# A nanobody against a UPF0149 family protein

Our target was a UPF0149 family protein from Gammaproteobacteria.

Target sequence: MNDLATVDIDDLERMLKDAGTAFEAAEAHGAFCGRACLTGVAAIRDWQQELMAESDDANVLAHECNRALETLAADTLLKLDAGDMRFALLLPGDDELLQLRTAALADWCHGFMHGLVSAGGADQGAPADVLDFPDGSEILDDFSEITKAGASSDEGEESEWAYVELVEYVRVSVQLIYDETATLRVLPDASALEH

Starting nanobody, numbered sequentially along the chain: QVQLVESGGGLVQAGGSLKVSCAASGRGVPLHPFAWFRQAPGKEREFVSGIGLSGNTYYADSVKGRFTISRDNTKNTVSLQMDSLKPEDTAVYYCAAFRHPLGSLDIEENYDYWGQGTQVTVSS

Backbone model:
Amino acid sequence: MNDLATVDIDDLERMLKDAGTAFEAAEAHGAFCGRACLTGVAAIRDWQQELMAESDDANVLAHECNRALETLAADTLLKLDAGDMRFALLLPGDDELLQLRTAALADWCHGFMHGLVSAGGADQGAPADVLDFPDGSEILDDFSEITKAGASSDEGEESEWAYVELVEYVRVSVQLIYDETATLRVLPDASALEH
Amino acid sequence: QVQLVESGGGLVQAGGSLKVSCAASGRGVPLHPFAWFRQAPGKEREFVSGIGLSGNTYYADSVKGRFTISRDNTKNTVSLQMDSLKPEDTAVYYCAAFRHPLGSLDIEENYDYWGQGTQVTVSS
Repeated sequence: MNDLATVDIDDLERMLKDAGTAFEAAEAHGAFCGRACLTGVAAIRDWQQELMAESDDANVLAHECNRALETLAADTLLKLDAGDMRFALLLPGDDELLQLRTAALADWCHGFMHGLVSAGGADQGAPADVLDFPDGSEILDDFSEITKAGASSDEGEESEWAYVELVEYVRVSVQLIYDETATLRVLPDASALEH
Repeated sequence: QVQLVESGGGLVQAGGSLKVSCAASGRGVPLHPFAWFRQAPGKEREFVSGIGLSGNTYYADSVKGRFTISRDNTKNTVSLQMDSLKPEDTAVYYCAAFRHPLGSLDIEENYDYWGQGTQVTVSS
């Protein structure tokens, strides 16, 4: 079993801030996953370009951030391709305040929908229009509701259990979407043109 | 689209045990929490037990300690082991799948997919 290096969310938050990006780590990871459903490994370049649009190429801190982003992307793709449910959302740890974790999950889902639309092209309209399988629109409606609920904050033991269930729902949903969109990521093999 | 089929109901003596099962099929089964509800003659349907995606379990106070819900994702089955049965446990037991992940498991209106029910009768 492969155990690739894990990117620490607090380190990535620091690197993104130092590199001058507007994205927080959870939203950035969500955006990668959304793009990756449609374009796979090709998503890495477009994602990094979006995150680093205002960074100076000579900036050492931007280079450090890009290496961390590449590590996160490679690990994420490996787990999504394996389909063995090791894929995980990049979210604050369980010891953080529930309000912080809930806001990060909302940001993750917002990023995912943004990534889907960005990879699907400017004329796709709503994120749900990008997916053409039966469960796709219901999943994205749920993600939209999660994004809106991130501002709500009445916290208790039931809220902790609800959060855990919601994270699992998003995780399983993303794996399902990734599996259903596999045909969109296949490019013709150059050797196939030699018939 | 989730389809649910209950089985295992029957007649049992008070103090006895019975296991009811729910076979789930269709696309998206792993995305749904599940619950058991029951409806006794002349009463409203009530929540009995639920199980989430993470494996967290929930029980109505009236069955806590006597009933055990479990989920087998390999077989796509949800089971309710009912021990120390009482005549007041007599009801039709329904399996339901939770549609709205943002809602409470014990609210009937959150469930869009329901089985046809299985009768459990506890004689005194």

Every structure and binding effect you will meet here was computed, not measured.

## Trial 1: P30S/L53G

We begin with P30S/L53G. Predicted outcome: a large loss of affinity. In the starting nanobody, P30 in CDR1 grazed target V172, while L53 in CDR2 lay against target E168 and Y169 and hydrogen-bonded through its backbone to E165. The variant could not be placed reliably on the target. Losing the leucine side chain may have removed an anchor.

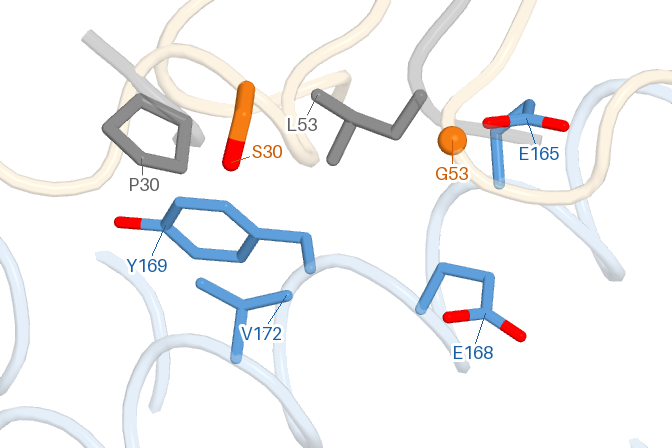
L53G and P30S near target E165, E168, Y169 and V172, with old side chains gray, new ones orange and target residues blue. Only one of the repeated predictions is pictured each time, with dashes for its possible hydrogen bonds; the text counts only contacts that most of the models share.

## Trial 2: G28A/P33Q

The complex bearing G28A/P33Q, both in CDR1, was likely tighter than the starting one. A28, like the glycine, only brushed target D135, and Q33 gained a light touch on target E165. Elsewhere, binder R99 added a salt bridge to target D142 and a hydrogen bond to Y169, so the benefit may have been indirect. This became the best design so far.

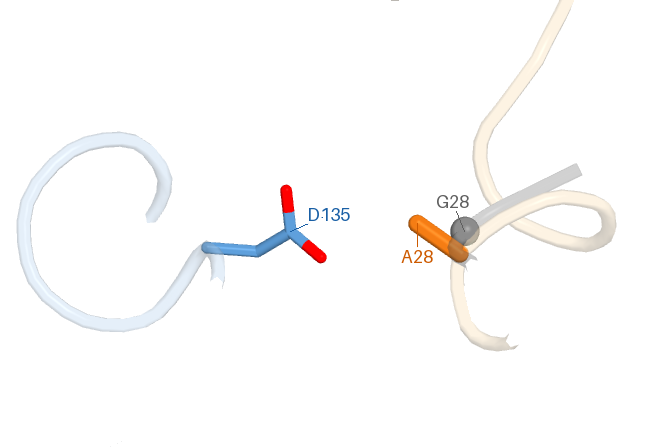
G28A beside target D135.

## Trial 3: G52Y/T57Y/Y58I/R99I

The interface after G52Y/T57Y/Y58I/R99I was plausibly less stable, and we did not keep it. In CDR2, Y52 reached target W161 and E165, but positions 57 and 58 lost their faint contact with W161. In CDR3, isoleucine could not replace R99's salt bridges to target E138 and D142. On so acidic a surface, that was a likely cost.

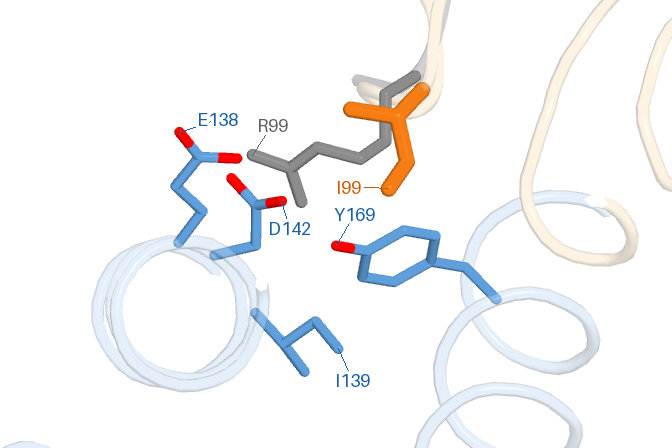
R99I with target E138, I139, D142 and Y169.

## Trial 4: N56D/P101I

The sequence containing N56D/P101I was predicted to bind more loosely, and was set aside. Binder N56 had rested on target W161 and hydrogen-bonded to E165; aspartate instead put a negative charge beside that glutamate, presumably repelling it. In CDR3, I101 traded the proline's contacts with target L166 and Y169 for D142, E145 and I146.

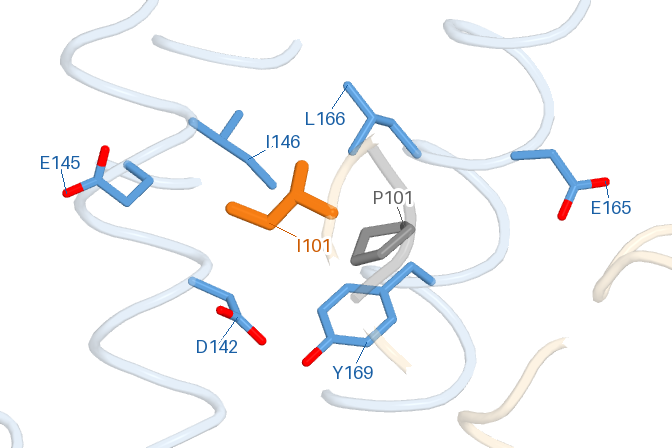
P101I among target D142, E145, I146, E165, L166 and Y169.

## Trial 5: L31Y/L53F

Next came L31Y/L53F. Predicted outcome: a steep drop in affinity. Binder L31 had nestled among target I139, Y169, V172, S173 and L176, a largely nonpolar patch. With aromatic rings replacing both leucines, no dependable binding arrangement emerged. Perhaps one or both rings fitted poorly. The trial 2 design stayed.

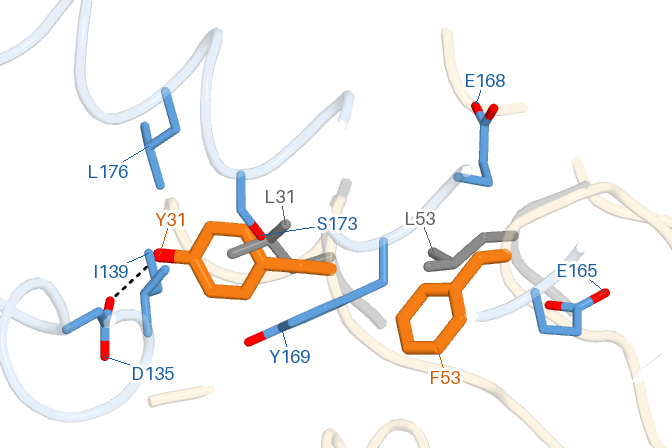
L31Y and L53F with target D135, I139, E165, E168, Y169, S173 and L176.

## Trial 6: A28Y/L31P/G52Y/L53T

The complex bearing A28Y/L31P/G52Y/L53T was likely far looser than with the best design so far. The same two binder leucines were replaced, now by smaller residues, while tyrosines took over positions that had scarcely met target D135 and E165. The binding geometry was again uncertain, leaving us unable to apportion blame.

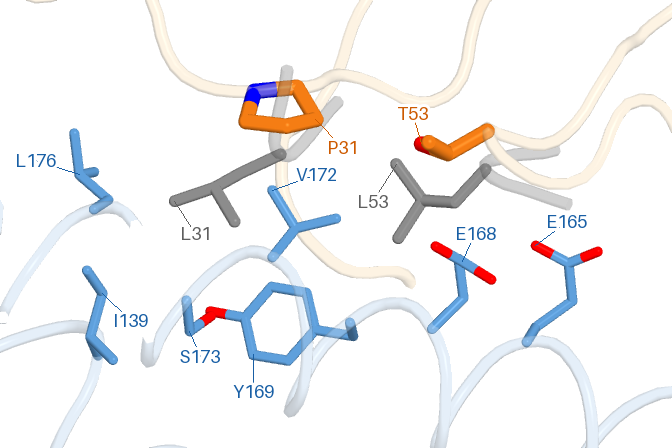
L31P and L53T, with the variant laid onto the earlier design's pose, near target I139, E165, E168, Y169, V172, S173 and L176.

## Trial 7: N56I/H100P/G103I/S104P

The interface after N56I/H100P/G103I/S104P was plausibly more stable. I56 gave up a hydrogen bond but lay against target W161 and E165. Now consider CDR3, where none of the three replaced residues had made lasting contact. P100 met target D142 and Y169, and I103 covered E158, W161 and A162, while P104 stayed clear. Burying more surface around the tryptophan probably helped, and we carried all four substitutions forward.

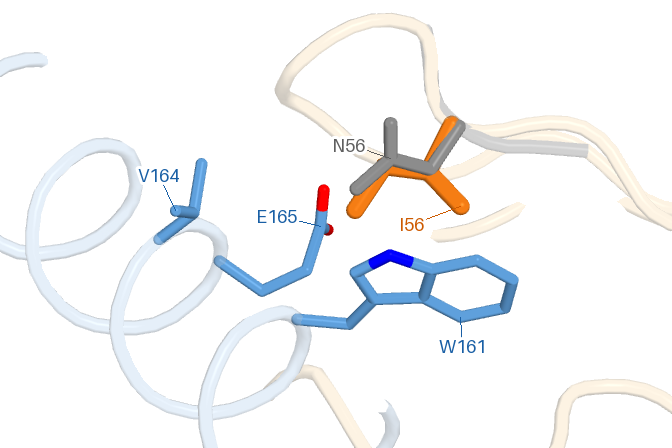
N56I beside target W161, V164 and E165.

## Trial 8: L53D/P101V

The sequence containing L53D/P101V was predicted to bind far more loosely than our new best design, and its position on the target was unresolved. Aspartate at binder position 53 would face target E165 and E168, an unfavorable meeting of like charges. Valine also removed the proline ring that had sat against target E165 and Y169.

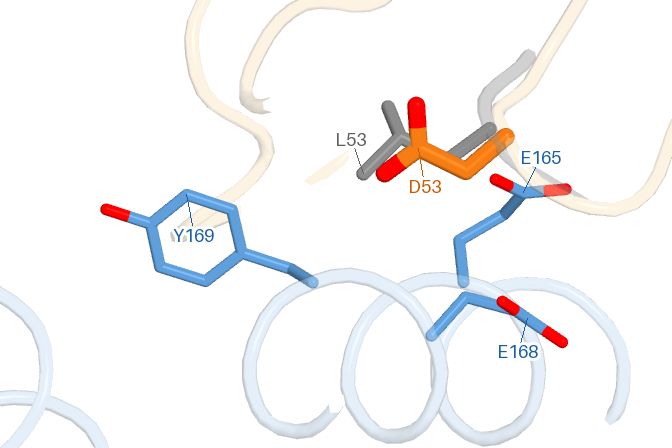
L53D near target E165, E168 and Y169.

## Trial 9: I56S/P100H

I56S/P100H revisited two positions from trial 7. Predicted outcome: a large loss of affinity. S56 lost target W161 and only skimmed E165; H100 lost target Y169 and only skimmed D142. This supports the idea that at least one of the replaced residues mattered, so we retained both I56 and P100.

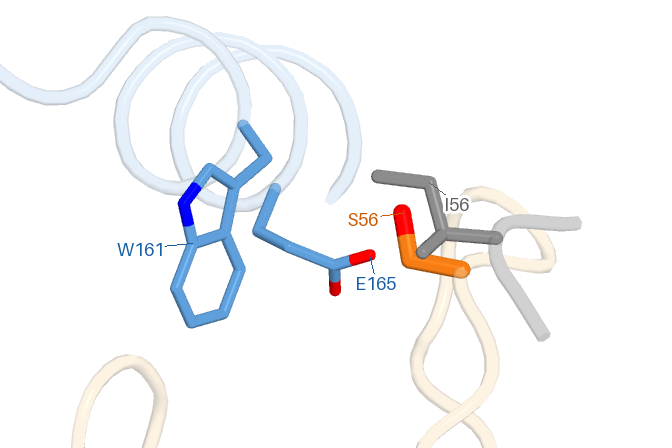
I56S with target W161 and E165.

## Trial 10: G52S/G55S

The complex bearing G52S/G55S was likely looser than with the best design so far. Both CDR2 glycines had lightly touched target E165. S52 formed a hydrogen bond to it, but S55 made no stable contact, and binder I56, Y58 and P100 lost contact with target E165, W161 and D142, respectively. The glycines, which we kept, may allow a loop shape worth more than the added bond.

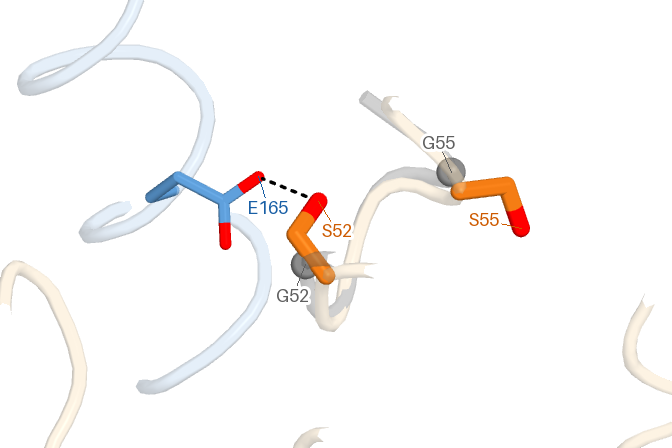
G52S and G55S near target E165.

## Trial 11: L53M/S54D

The interface after L53M/S54D was plausibly much less stable, with no trustworthy placement of the nanobody. Binder S54 had hydrogen-bonded to target E165 through both backbone and side chain. Aspartate would replace that hydroxyl donor with a repelling charge, although methionine at 53 may also have hurt. Neither was kept.

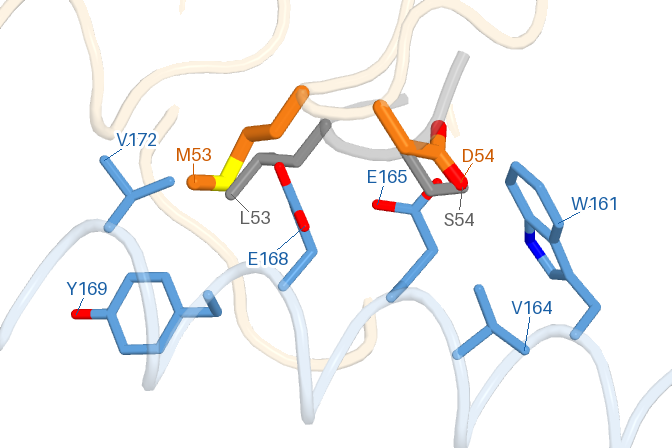
L53M and S54D with target W161, V164, E165, E168, Y169 and V172.

## Trial 12: R27T/P100A

The sequence containing R27T/P100A was predicted to bind more loosely, so the trial 7 design stood. In CDR1, T27 touched target P134 and hydrogen-bonded to D135, but gave up the arginine's salt bridge to E180. A100 kept only a trace of the proline's contact with target Y169, and binder I103 lost target E158 and W161. Either substitution could have been responsible.

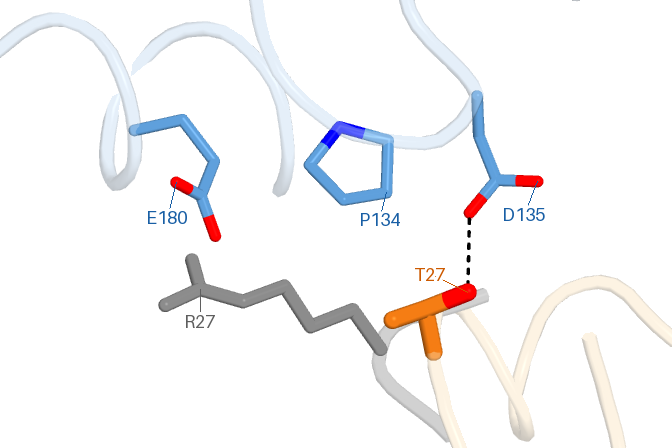
R27T with target P134, D135 and E180.

## Trial 13: P30L/D106S

Then came P30L/D106S. Predicted outcome: a gain of affinity. L30 settled against target V172, which proline had only grazed, and neighboring L31 shifted from target V172 and S173 to D135 and L176. Binder Q33 gained a hydrogen bond to target E165. Position 106 in CDR3 made no lasting contact before or after, though removing its negative charge might suit an acidic target. The pair joined the best design so far.

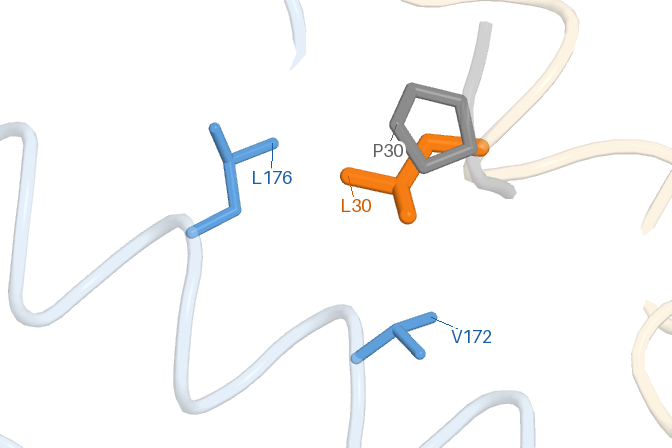
P30L near target V172 and L176.

## Trial 14: L53N/S54R

The complex bearing L53N/S54R was likely far looser, and no convincing arrangement was found. You might expect arginine to suit target E165. But it displaced the binder's small hydrogen-bonding serine, while asparagine removed the nonpolar side chain lying against target E168 and Y169. A complementary charge evidently was not enough.

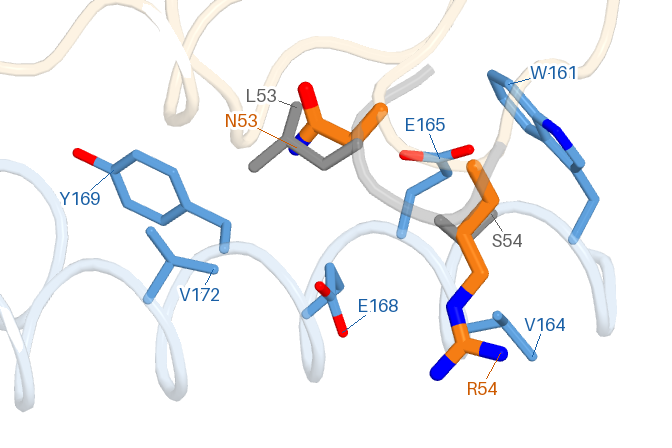
S54R and L53N with target W161, V164, E165, E168, Y169 and V172.

## Trial 15: R27E/L31P/G52I/I56L

The interface after R27E/L31P/G52I/I56L was plausibly much less stable, and the binding mode was undetermined. E27 reversed the charge that had paired with target E180, and P31 removed a leucine touching target D135 and L176. The other substitutions added bulk near target E165 and reshaped the side chain against W161. Any of them could have contributed.

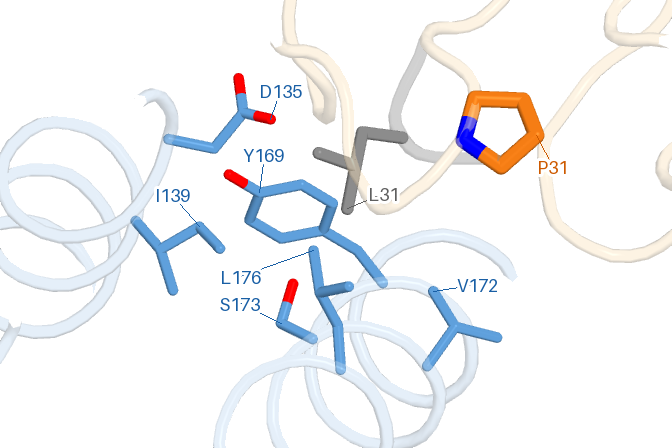
L31P, with the variant laid onto the earlier design's pose, near target D135, I139, Y169, V172, S173 and L176.

## What this target wants

The best design overall came from trial 13 and carried G28A/P30L/P33Q/N56I/H100P/G103I/S104P/D106S. It was predicted to bind far better than the start, with a confidently modelled interface.

Final sequence: QVQLVESGGGLVQAGGSLKVSCAASGRAVLLHQFAWFRQAPGKEREFVSGIGLSGITYYADSVKGRFTISRDNTKNTVSLQMDSLKPEDTAVYYCAAFRPPLIPLSIEENYDYWGQGTQVTVSS

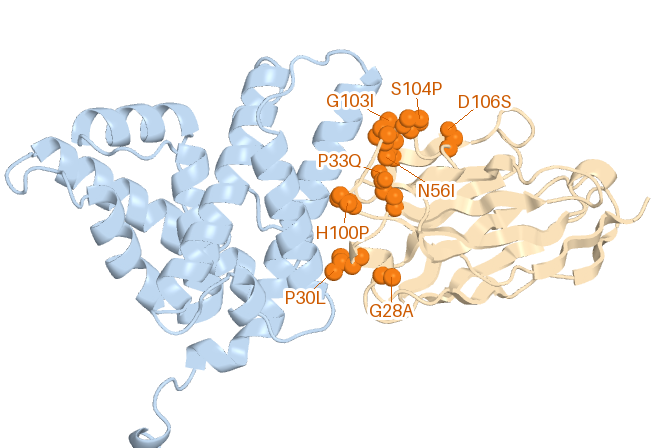
The final complex, with the target pale blue, the binder pale orange and side chains that differ from the start as orange spheres.

Remember that substitutions always came in groups, so individual roles are inferences. The predictions favor nonpolar side chains along the target's helical surface: binder L30 on target V172, L31 on L176, L53 on E168 and Y169, I56 and I103 around W161, and P100 and P101 against Y169. They favor hydrogen-bond donors for target E165, supplied by binder Q33, S54 and the backbone at 53 and 54. And they favor arginines facing acidic residues, with binder R27 reaching target E180 and R99 reaching D135 and E138.

The predictions argue against acidic residues at binder positions 53, 54 and 56, near target E165, and against enlarging G52. Above all, they favor leaving binder L31 and L53 alone: every variant that replaced either lost a reliable place on the target.